# Design review: a minibinder against a Legionella DUF45 protein

The target is a DUF45 domain-containing protein from Legionella pneumophila, and the sequence used may be a single domain of it.

Target sequence: MIDDSKAKPQVKLVRGQLQIIASRNIEHRRQLLSDWYKQKAFEVFSKRLDQLLSTAPWIKECPSINLRAMRSRWGSCAVNGKITLNTHLIKAPIACIDYVILHELCHHFEHNHSDKFYRLLNQVSPNWKQVKQYLDKAANLYLMT

The site is mostly helical and mixes aromatic and aliphatic side chains with arginines and lysines. The design facing it is a helical minibinder of 63 residues.

Starting binder: MTKEEFMVELASLVFPQDKEIVEKAFLNGGDIEAAYKALAEKYNEEFLKELFEFIKKLAEEQQ

Backbone model:
Amino acid sequence: MIDDSKAKPQVKLVRGQLQIIASRNIEHRRQLLSDWYKQKAFEVFSKRLDQLLSTAPWIKECPSINLRAMRSRWGSCAVNGKITLNTHLIKAPIACIDYVILHELCHHFEHNHSDKFYRLLNQVSPNWKQVKQYLDKAANLYLMT
Amino acid sequence: MTKEEFMVELASLVFPQDKEIVEKAFLNGGDIEAAYKALAEKYNEEFLKELFEFIKKLAEEQQ
Repeated sequence: MIDDSKAKPQVKLVRGQLQIIASRNIEHRRQLLSDWYKQKAFEVFSKRLDQLLSTAPWIKECPSINLRAMRSRWGSCAVNGKITLNTHLIKAPIACIDYVILHELCHHFEHNHSDKFYRLLNQVSPNWKQVKQYLDKAANLYLMT
Repeated sequence: MTKEEFMVELASLVFPQDKEIVEKAFLNGGDIEAAYKALAEKYNEEFLKELFEFIKKLAEEQQ
């Protein structure tokens, strides 16, 4: 079946009209891909959390996770221990995903960004400063979908 | 738009920082396995495999 575009039957289109139809087709495919990887993000983050729990002995019970598309942060930890992760984090390298999860797991131990928090974070994620710098630099690229 | 151009546009949505690797996968003779190996050094490998299969399916369904 040959269907480069659902609207391809307009063989006598001017160049601008063909380009608009192609743009709508790619935009539809972008939306399908976006929906797909958001579903996959929960699976990926859940697996990473499970594997990272072995490095977080202060965690007694695997916390629940929630996904949200956010513009200003990669993750958060609620008072009840529930972790929210940004869906757009799926676009980042695995080291970035792990860093954000470990950061939020450290909040189960220490709510504030105290010396105690950073000592724990340094222990479980020793390269976190470099990873954070990478994420901060890349944030606009990842969040503009 | 060619199938290969479609695949580049789709993959670049997920890997905006590695567009050159994506372009090598889908243009210039299309070596998807080499792109997969290069990206697997940084990204979740299971996710990559499923992603490339899904992008290929999307491109084929529209061709």

At the outset, binder helix 1 lies against the target's Ile26, Arg30, Leu33 and Tyr37, while helix 4 runs along the target from Arg29 to Lys47. Binder loops reach the regions around target Pro93 and Tyr142. All structures and binding effects described here are predictions, not measurements.

Each variant is made from, and compared with, the best design so far, called the parent sequence. Swapped residues always belong to the binder.

## 1. Tyrosine in place of Gln62

Gln62, in the binder's tail, rests against the target's Arg29. In a word, the predicted effect of tyrosine here is neutral. The ring settles on target Ile26, and binder Glu61 forms a salt bridge with Arg29, while binder Leu13 leaves target Thr145. These exchanges seem to cancel, and the swap is not kept.

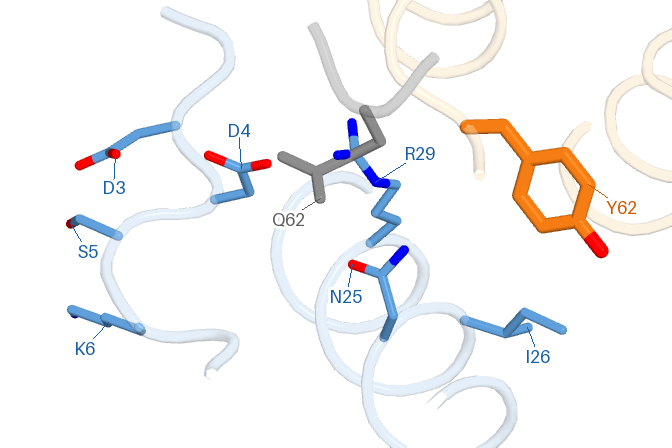
Tyrosine in place of Gln62 near target Asn25, Ile26 and Arg29, with the old side chain gray, the new one orange and target residues blue. Dashes in these pictures mark polar contacts in a single prediction; the text counts only contacts that most of the models share.

## 2. Phenylalanine in place of Gln63

Gln63 ends the chain and has no lasting contact with the target. When phenylalanine is introduced here, predicted binding is essentially unchanged. The ring finds no partner either, which probably explains the result. The parent sequence stands.

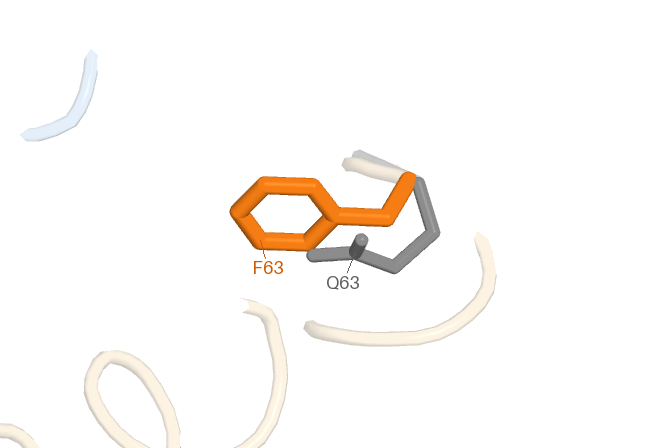
Phenylalanine in place of Gln63, with the old binder laid onto the new pose and no target residue close enough to draw.

## 3. Isoleucine in place of Phe6, lysine in place of Glu23, phenylalanine in place of Tyr36

Phe6, in helix 1, touches target Ile26, while Glu23 and Tyr36, in helices 2 and 3, make no steady target contact. These swaps yield a binder expected to grip the target far more firmly, and it becomes the parent sequence.

Ile6 lies against target Arg29, and binder Met1 takes up the contact with Ile26. Binder Lys23 and Phe36 remain off the interface. A better fit of helix 1 or a change within the binder's fold could contribute, but no single swap can be credited.

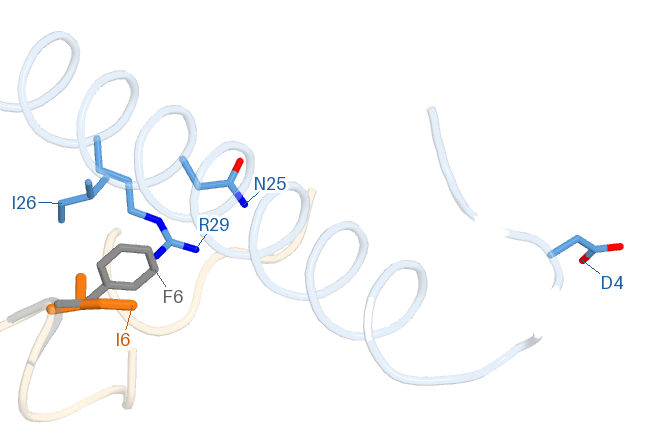
Isoleucine in place of Phe6, with target Asn25, Ile26 and Arg29.

## 4. Isoleucine in place of Val14, tyrosine in place of Phe47, phenylalanine in place of Leu51

Val14, in helix 1, touches target Leu33 and Tyr37. On helix 4, Phe47 sits among target Trp36, Tyr37, Lys40, Val44 and Ile90, and Leu51 meets Trp36. The one-word verdict on predicted binding is worse, so the swaps are dropped.

Ile14 keeps the same partners and Phe51 adds target Leu33, but Tyr47 loses Tyr37, and binder Glu9 no longer lies against target Arg30. All three side chains grow, so crowding of an already snug surface is plausible.

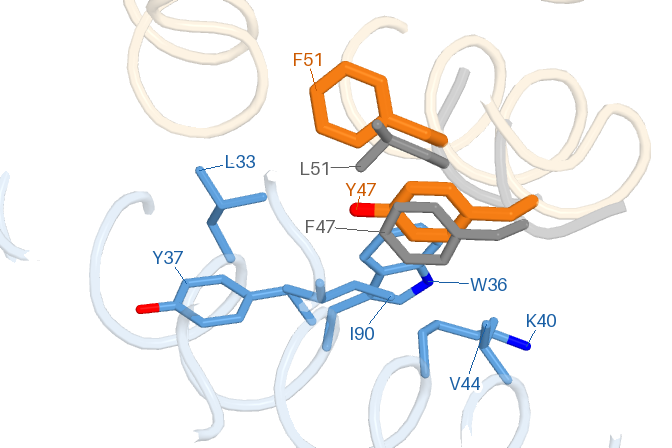
Tyrosine in place of Phe47 and phenylalanine in place of Leu51, with target Leu33, Trp36, Tyr37, Lys40, Val44 and Ile90.

## 5. Tryptophan in place of Phe54

Phe54, on helix 4, covers target Leu33 and Trp36. With tryptophan introduced into the parent sequence, modelled binding is weakened, and the swap is set aside. The indole keeps both partners. Elsewhere, binder Ile6 gains target Ile26 and binder Gln17 gains target Tyr134, but binder Leu13 loses target Arg30. The larger ring may alter how the whole binder sits.

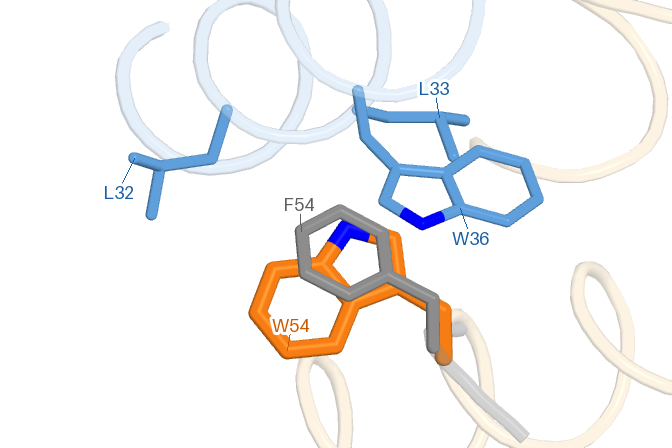
Tryptophan in place of Phe54, with target Leu32, Leu33 and Trp36.

## 6. Glutamine in place of Leu13, asparagine in place of Gln17, lysine in place of Leu51

Leu13, in helix 1, touches target Arg30 and Thr145. The loop residue Gln17 meets target Ala138, Leu141 and Tyr142, and Leu51 rests on target Trp36. The resulting binder is predicted to hold the target far less firmly and is not kept.

New hydrogen bonds do form, including Gln13 to the Arg30 backbone and Asn17 to target Tyr134. However, Lys51 remains against Trp36, and partly burying a charge may cost more than those bonds repay. This variant cannot separate the three effects.

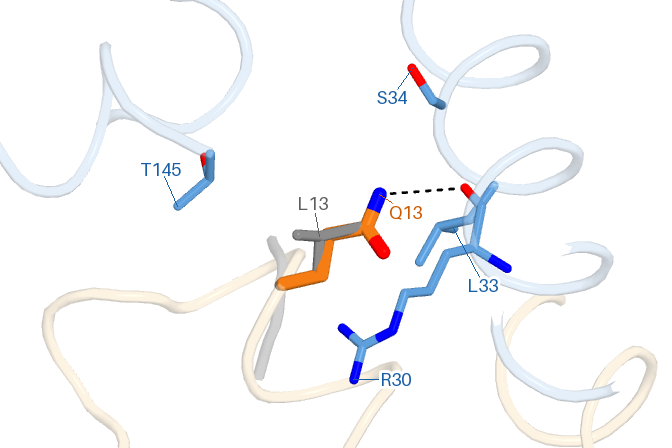
Glutamine in place of Leu13, with target Arg30, Leu33, Ser34 and Thr145.

## 7. Phenylalanine in place of Leu10

Leu10, in helix 1, lies against target Arg29, Arg30 and Leu33. Neutral best sums up the prediction, and the parent sequence stays. The ring keeps the same partners while nearby contacts rearrange, with binder Ile6 moving from target Arg29 to Ile26. The position appears to accept extra hydrophobic bulk without profiting from it.

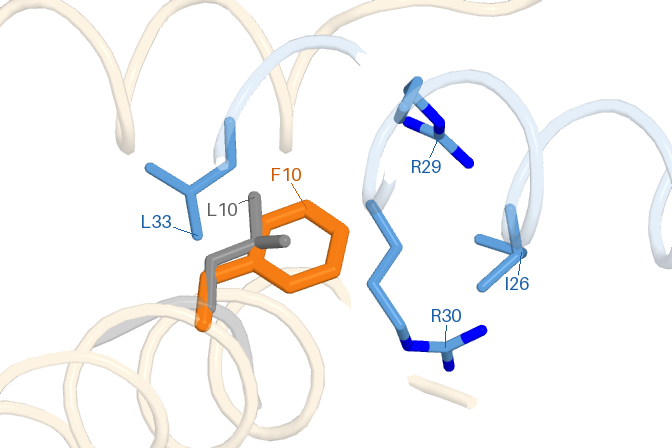
Phenylalanine in place of Leu10, with target Ile26, Arg29, Arg30 and Leu33.

## 8. Tyrosine in place of Phe54

This swap adds a hydroxyl to the ring covering target Leu33 and Trp36. When it enters the parent sequence, computed binding stays about the same, so it is not carried forward. Tyr54 keeps both partners, binder Ile55 gains Leu33, and binder Leu13 loses target Arg30. A six-membered ring seems to fit here more easily than tryptophan's fused rings.

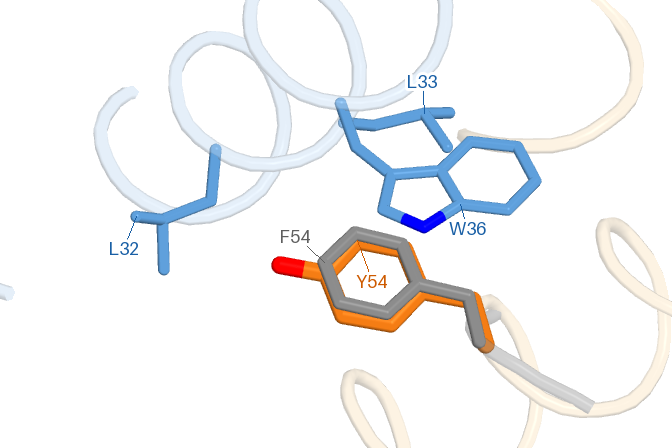
Tyrosine in place of Phe54, with target Leu32, Leu33 and Trp36.

## 9. Methionine in place of Ile6, phenylalanine in place of Gln17, aspartate in place of Glu46

Ile6 touches target Arg29, Gln17 meets target Ala138, Leu141 and Tyr142, and Glu46, on helix 4, forms a salt bridge with target Lys47. Together the swaps yield a much weaker predicted grip and are discarded.

Met6 reaches both Ile26 and Arg29 of the target, and Phe17 trades Leu141 for target Tyr134. Asp46 loses the salt bridge, presumably because it is too short. That is a possible cause, though the other swaps may share responsibility.

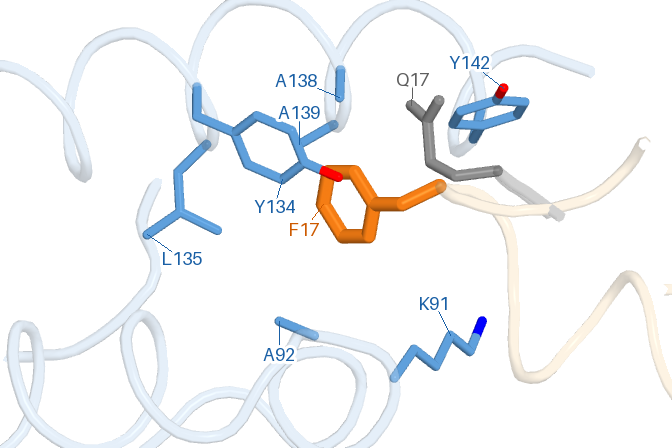
Phenylalanine in place of Gln17, with target residues including Tyr134, Ala138 and Tyr142.

## 10. Lysine in place of Phe47, isoleucine in place of Glu50, leucine in place of Phe54

All three helix 4 residues touch target Trp36. Phe47 also fills the pocket by target Tyr37 and Ile90, Glu50 pairs with target Lys40, and Phe54 covers target Leu33. In short, the prediction is far worse, and the parent sequence is retained.

The variant cannot be placed reliably on the target, so its contacts are unknown. Removing two aromatic rings and a salt bridge, while bringing a positive charge near Lys40, probably undermines this face of the helix.

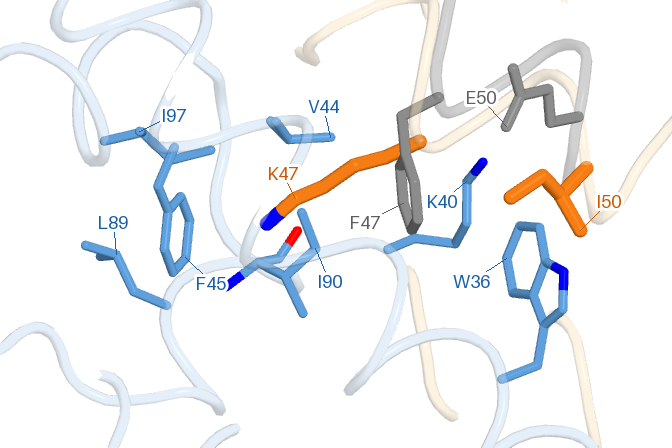
Lysine in place of Phe47 and isoleucine in place of Glu50, laid onto the earlier design's pose near target Trp36, Lys40, Val44 and Ile90.

## 11. Arginine in place of Lys42

Lys42, in helix 3, leans on target Pro93 and shares a backbone hydrogen bond with target Ile94. Introducing arginine leaves predicted binding essentially unchanged, and lysine stays. The Pro93 contact goes but the hydrogen bond survives, suggesting that this side-chain contact adds little.

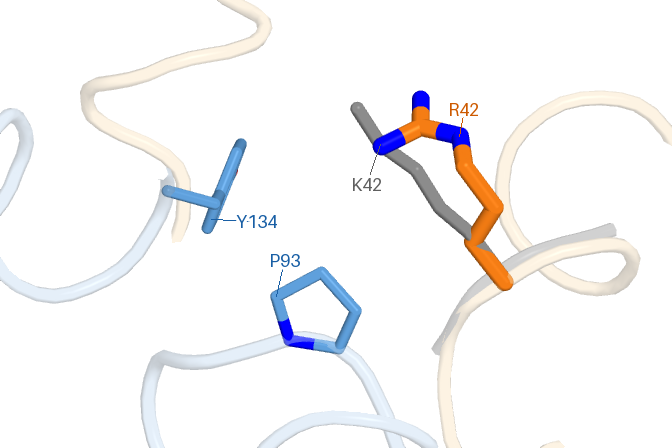
Arginine in place of Lys42, with target Pro93 and Tyr134.

## 12. Leucine in place of Val22

Val22 sits in helix 2 with no steady target contact. Leucine yields a binder modelled to grip more firmly, and it joins the parent sequence. Leu22 is also off the interface, and binder Gln17 actually loses target Ala138 and Leu141, so the contacts do not explain the gain. Leucine favors helices more than valine does and may steady the fold.

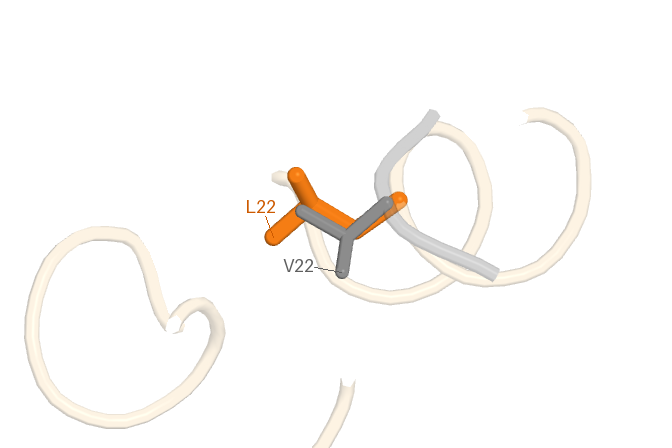
Leucine in place of Val22, with no target residue near enough to show.

## 13. Isoleucine in place of Glu61

Glu61, in the tail, makes a backbone hydrogen bond to target Arg29. In a word, the computed result is neutral. Ile61 touches target Ser23 instead, and binder Gln17 regains target Leu141. As with position 62, the tail seems able to change partners with little consequence. The swap is not adopted.

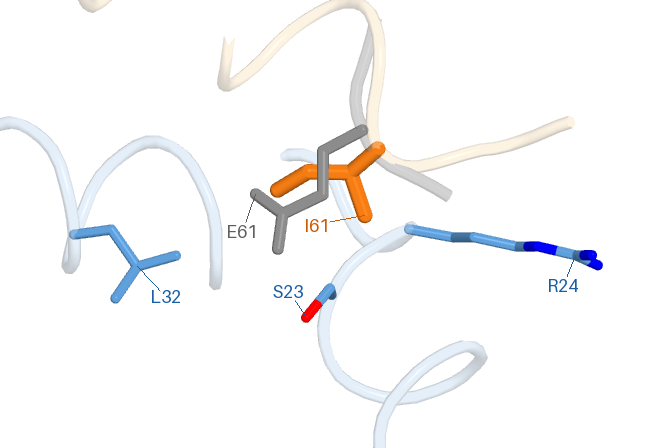
Isoleucine in place of Glu61, with target Ser23, Arg24 and Leu32.

## 14. Methionine in place of Phe47

Phe47 is enclosed by target Trp36, Tyr37, Lys40, Val44 and Ile90. When methionine alone is introduced, predicted binding is greatly weakened, so phenylalanine stays. Met47 reaches only Val44 and Ile90. Hydrophobicity by itself appears insufficient: a broad, rigid ring can span this pocket to its aromatic wall, whereas a thin, flexible chain covers just part of it.

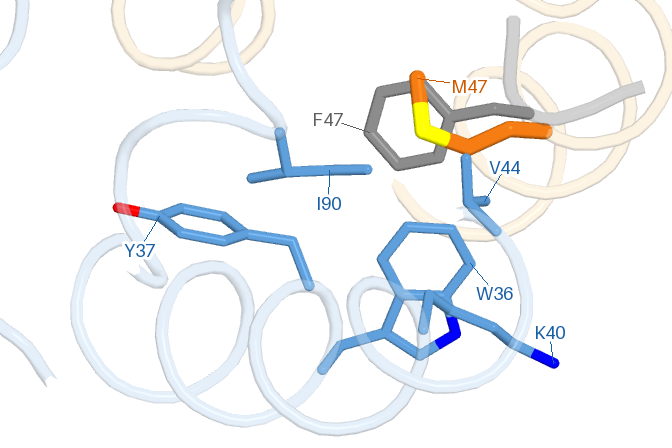
Methionine in place of Phe47, with target Trp36, Tyr37, Lys40, Val44 and Ile90.

## 15. Lysine in place of Leu51

Leu51 rests on target Trp36, between binder Phe47 and Phe54. Lysine yields a binder expected to grip far less firmly, and the swap is rejected. No dependable binding arrangement emerges. The likely problem is a charge in the middle of a hydrophobic stripe, where it would have to shed water. This swap could also account for much of the loss in variant 6.

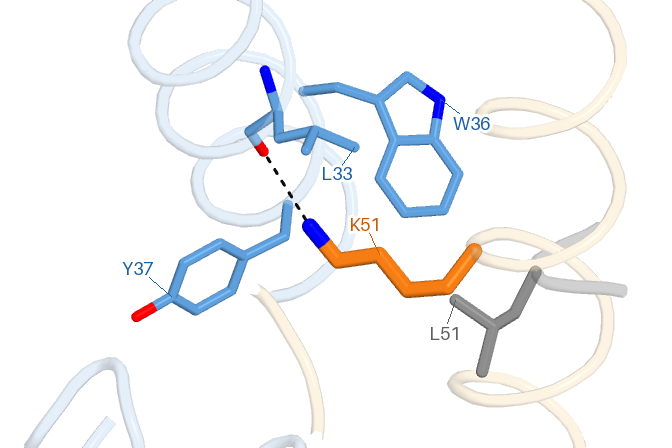
Lysine in place of Leu51, with target Leu33, Trp36 and Tyr37.

## 16. Tyrosine in place of Phe15, glutamate in place of Gln17, tyrosine in place of Phe47

In the loop after helix 1, Phe15 grazes target Lys91 and Gln17 hydrogen-bonds to target Tyr142. Phe47 occupies its pocket beside target Trp36 and Tyr37. Put briefly, predicted binding is far worse, and none of the swaps is kept.

The binder shifts on the target. Tyr15 gains a backbone hydrogen bond with Lys91 and broad contact around it, and Glu17 bonds to target Tyr134. Meanwhile, helix 1 loses contacts with target Arg29 and Arg30, and Tyr47 loses target Tyr37 and Val44. The loop's gains may come at the helices' expense, though no one swap is isolated.

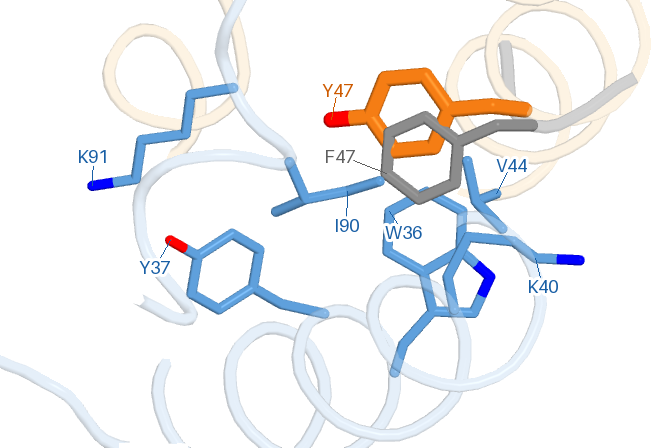
Tyrosine in place of Phe47, with target Trp36, Tyr37, Lys40, Val44, Ile90 and Lys91.

## 17. Tyrosine in place of Ile6, tryptophan in place of Asn44, alanine in place of Ile55

Ile6 touches target Arg29, the loop residue Asn44 brushes target Val44 and Ile94, and Ile55, on helix 4, meets target Leu33. With these swaps in the parent sequence, modelled binding weakens sharply, so they are dropped.

Trp44 settles against Val44 and Ile94, but Tyr6 only skims target Asn25 and Ile26, and Ala55 loses contact altogether. Binder Leu10 and Leu58 also let go of target Arg30 and Leu33, respectively. Looser packing along this target helix probably outweighs what the tryptophan adds.

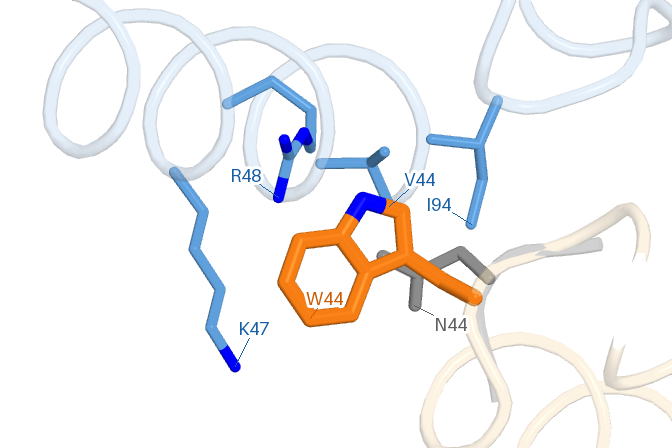
Tryptophan in place of Asn44, with target Val44, Lys47, Arg48 and Ile94.

## 18. Proline in place of Glu45

Glu45 begins helix 4 and has no lasting target contact. Proline yields a binder with a firmer predicted grip, which becomes the parent sequence. Pro45 stays off the target too, although binder Pro16 and Gln17 gain target Met144 and Leu141, respectively. Proline often suits the first turn of a helix, so it may act indirectly by fixing the backbone just ahead of binder Phe47.

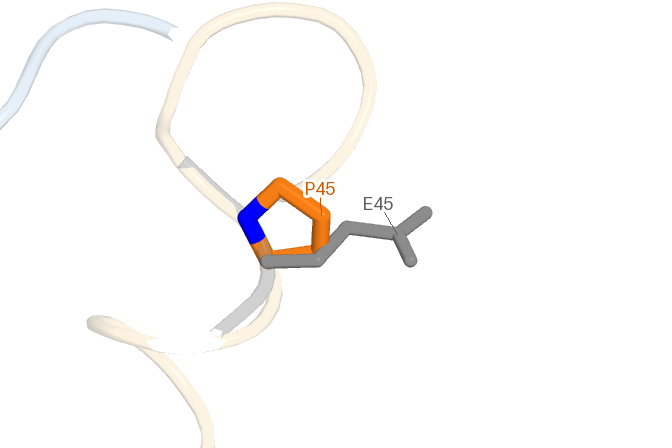
Proline in place of Glu45, with the old binder laid onto the new pose and no target residue close enough to draw.

## 19. Glutamate in place of Leu13

Leu13 lies against target Arg30. The word for this prediction is neutral, and leucine stays. Glu13 forms a salt bridge with Arg30, and binder Gln62 gains a hydrogen bond to target Arg29. The new charge pair may simply offset the hydrophobic contact it replaces.

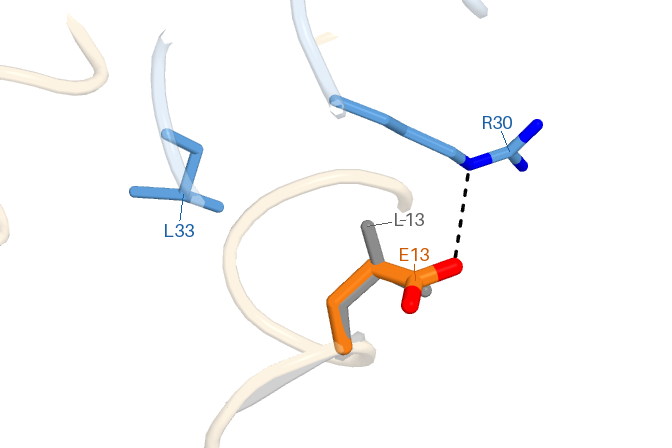
Glutamate in place of Leu13, with target Arg30 and Leu33.

## The resulting design and what the target wants

The best design is variant 18, predicted to bind far better than the start. It carries isoleucine in place of Phe6, leucine in place of Val22, lysine in place of Glu23, phenylalanine in place of Tyr36 and proline in place of Glu45.

Final binder: MTKEEIMVELASLVFPQDKEILKKAFLNGGDIEAAFKALAEKYNPEFLKELFEFIKKLAEEQQ

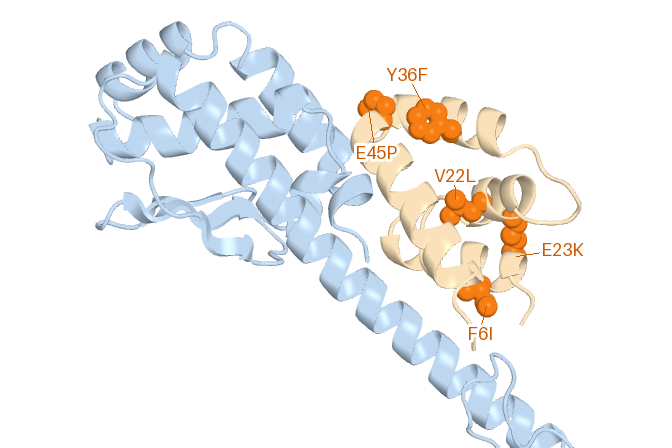
The whole final complex, with the target pale blue, the binder pale orange and side chains that differ from the start as orange spheres.

Above all, the predictions favor a hydrophobic stripe on binder helix 4 laid across target Leu32, Leu33, Trp36 and Tyr37. They prefer phenylalanine at binder position 47, leucine at 51, and phenylalanine or tyrosine at 54. Binder Leu58 extends the stripe, and Glu50 pairs with target Lys40 at its edge.

On helix 1, binder Ile6, Glu9, Leu10 and Leu13 engage target Arg29 and Arg30. Position 10 also accepts phenylalanine, and position 13 accepts glutamate. In the final model, binder residues 16, 17 and 42 to 44 add packing and hydrogen bonds around target Lys91 and Asn140 to Thr145. Away from the interface, the predictions favor binder Leu22 and Pro45, probably because they support the fold.

The clearest things to avoid, on these predictions, are methionine at binder position 47, lysine at 51 and, less severely, tryptophan at 54. Tyrosine at 47, aspartate at 46, alanine at 55 and replacements for Gln17 also deserve caution, although they appear only in combined swaps. Added hydrophobic groups on the tail bring no predicted benefit, and the models do not favor extra loop contacts that come with looser packing of helices 1 and 4 against the target.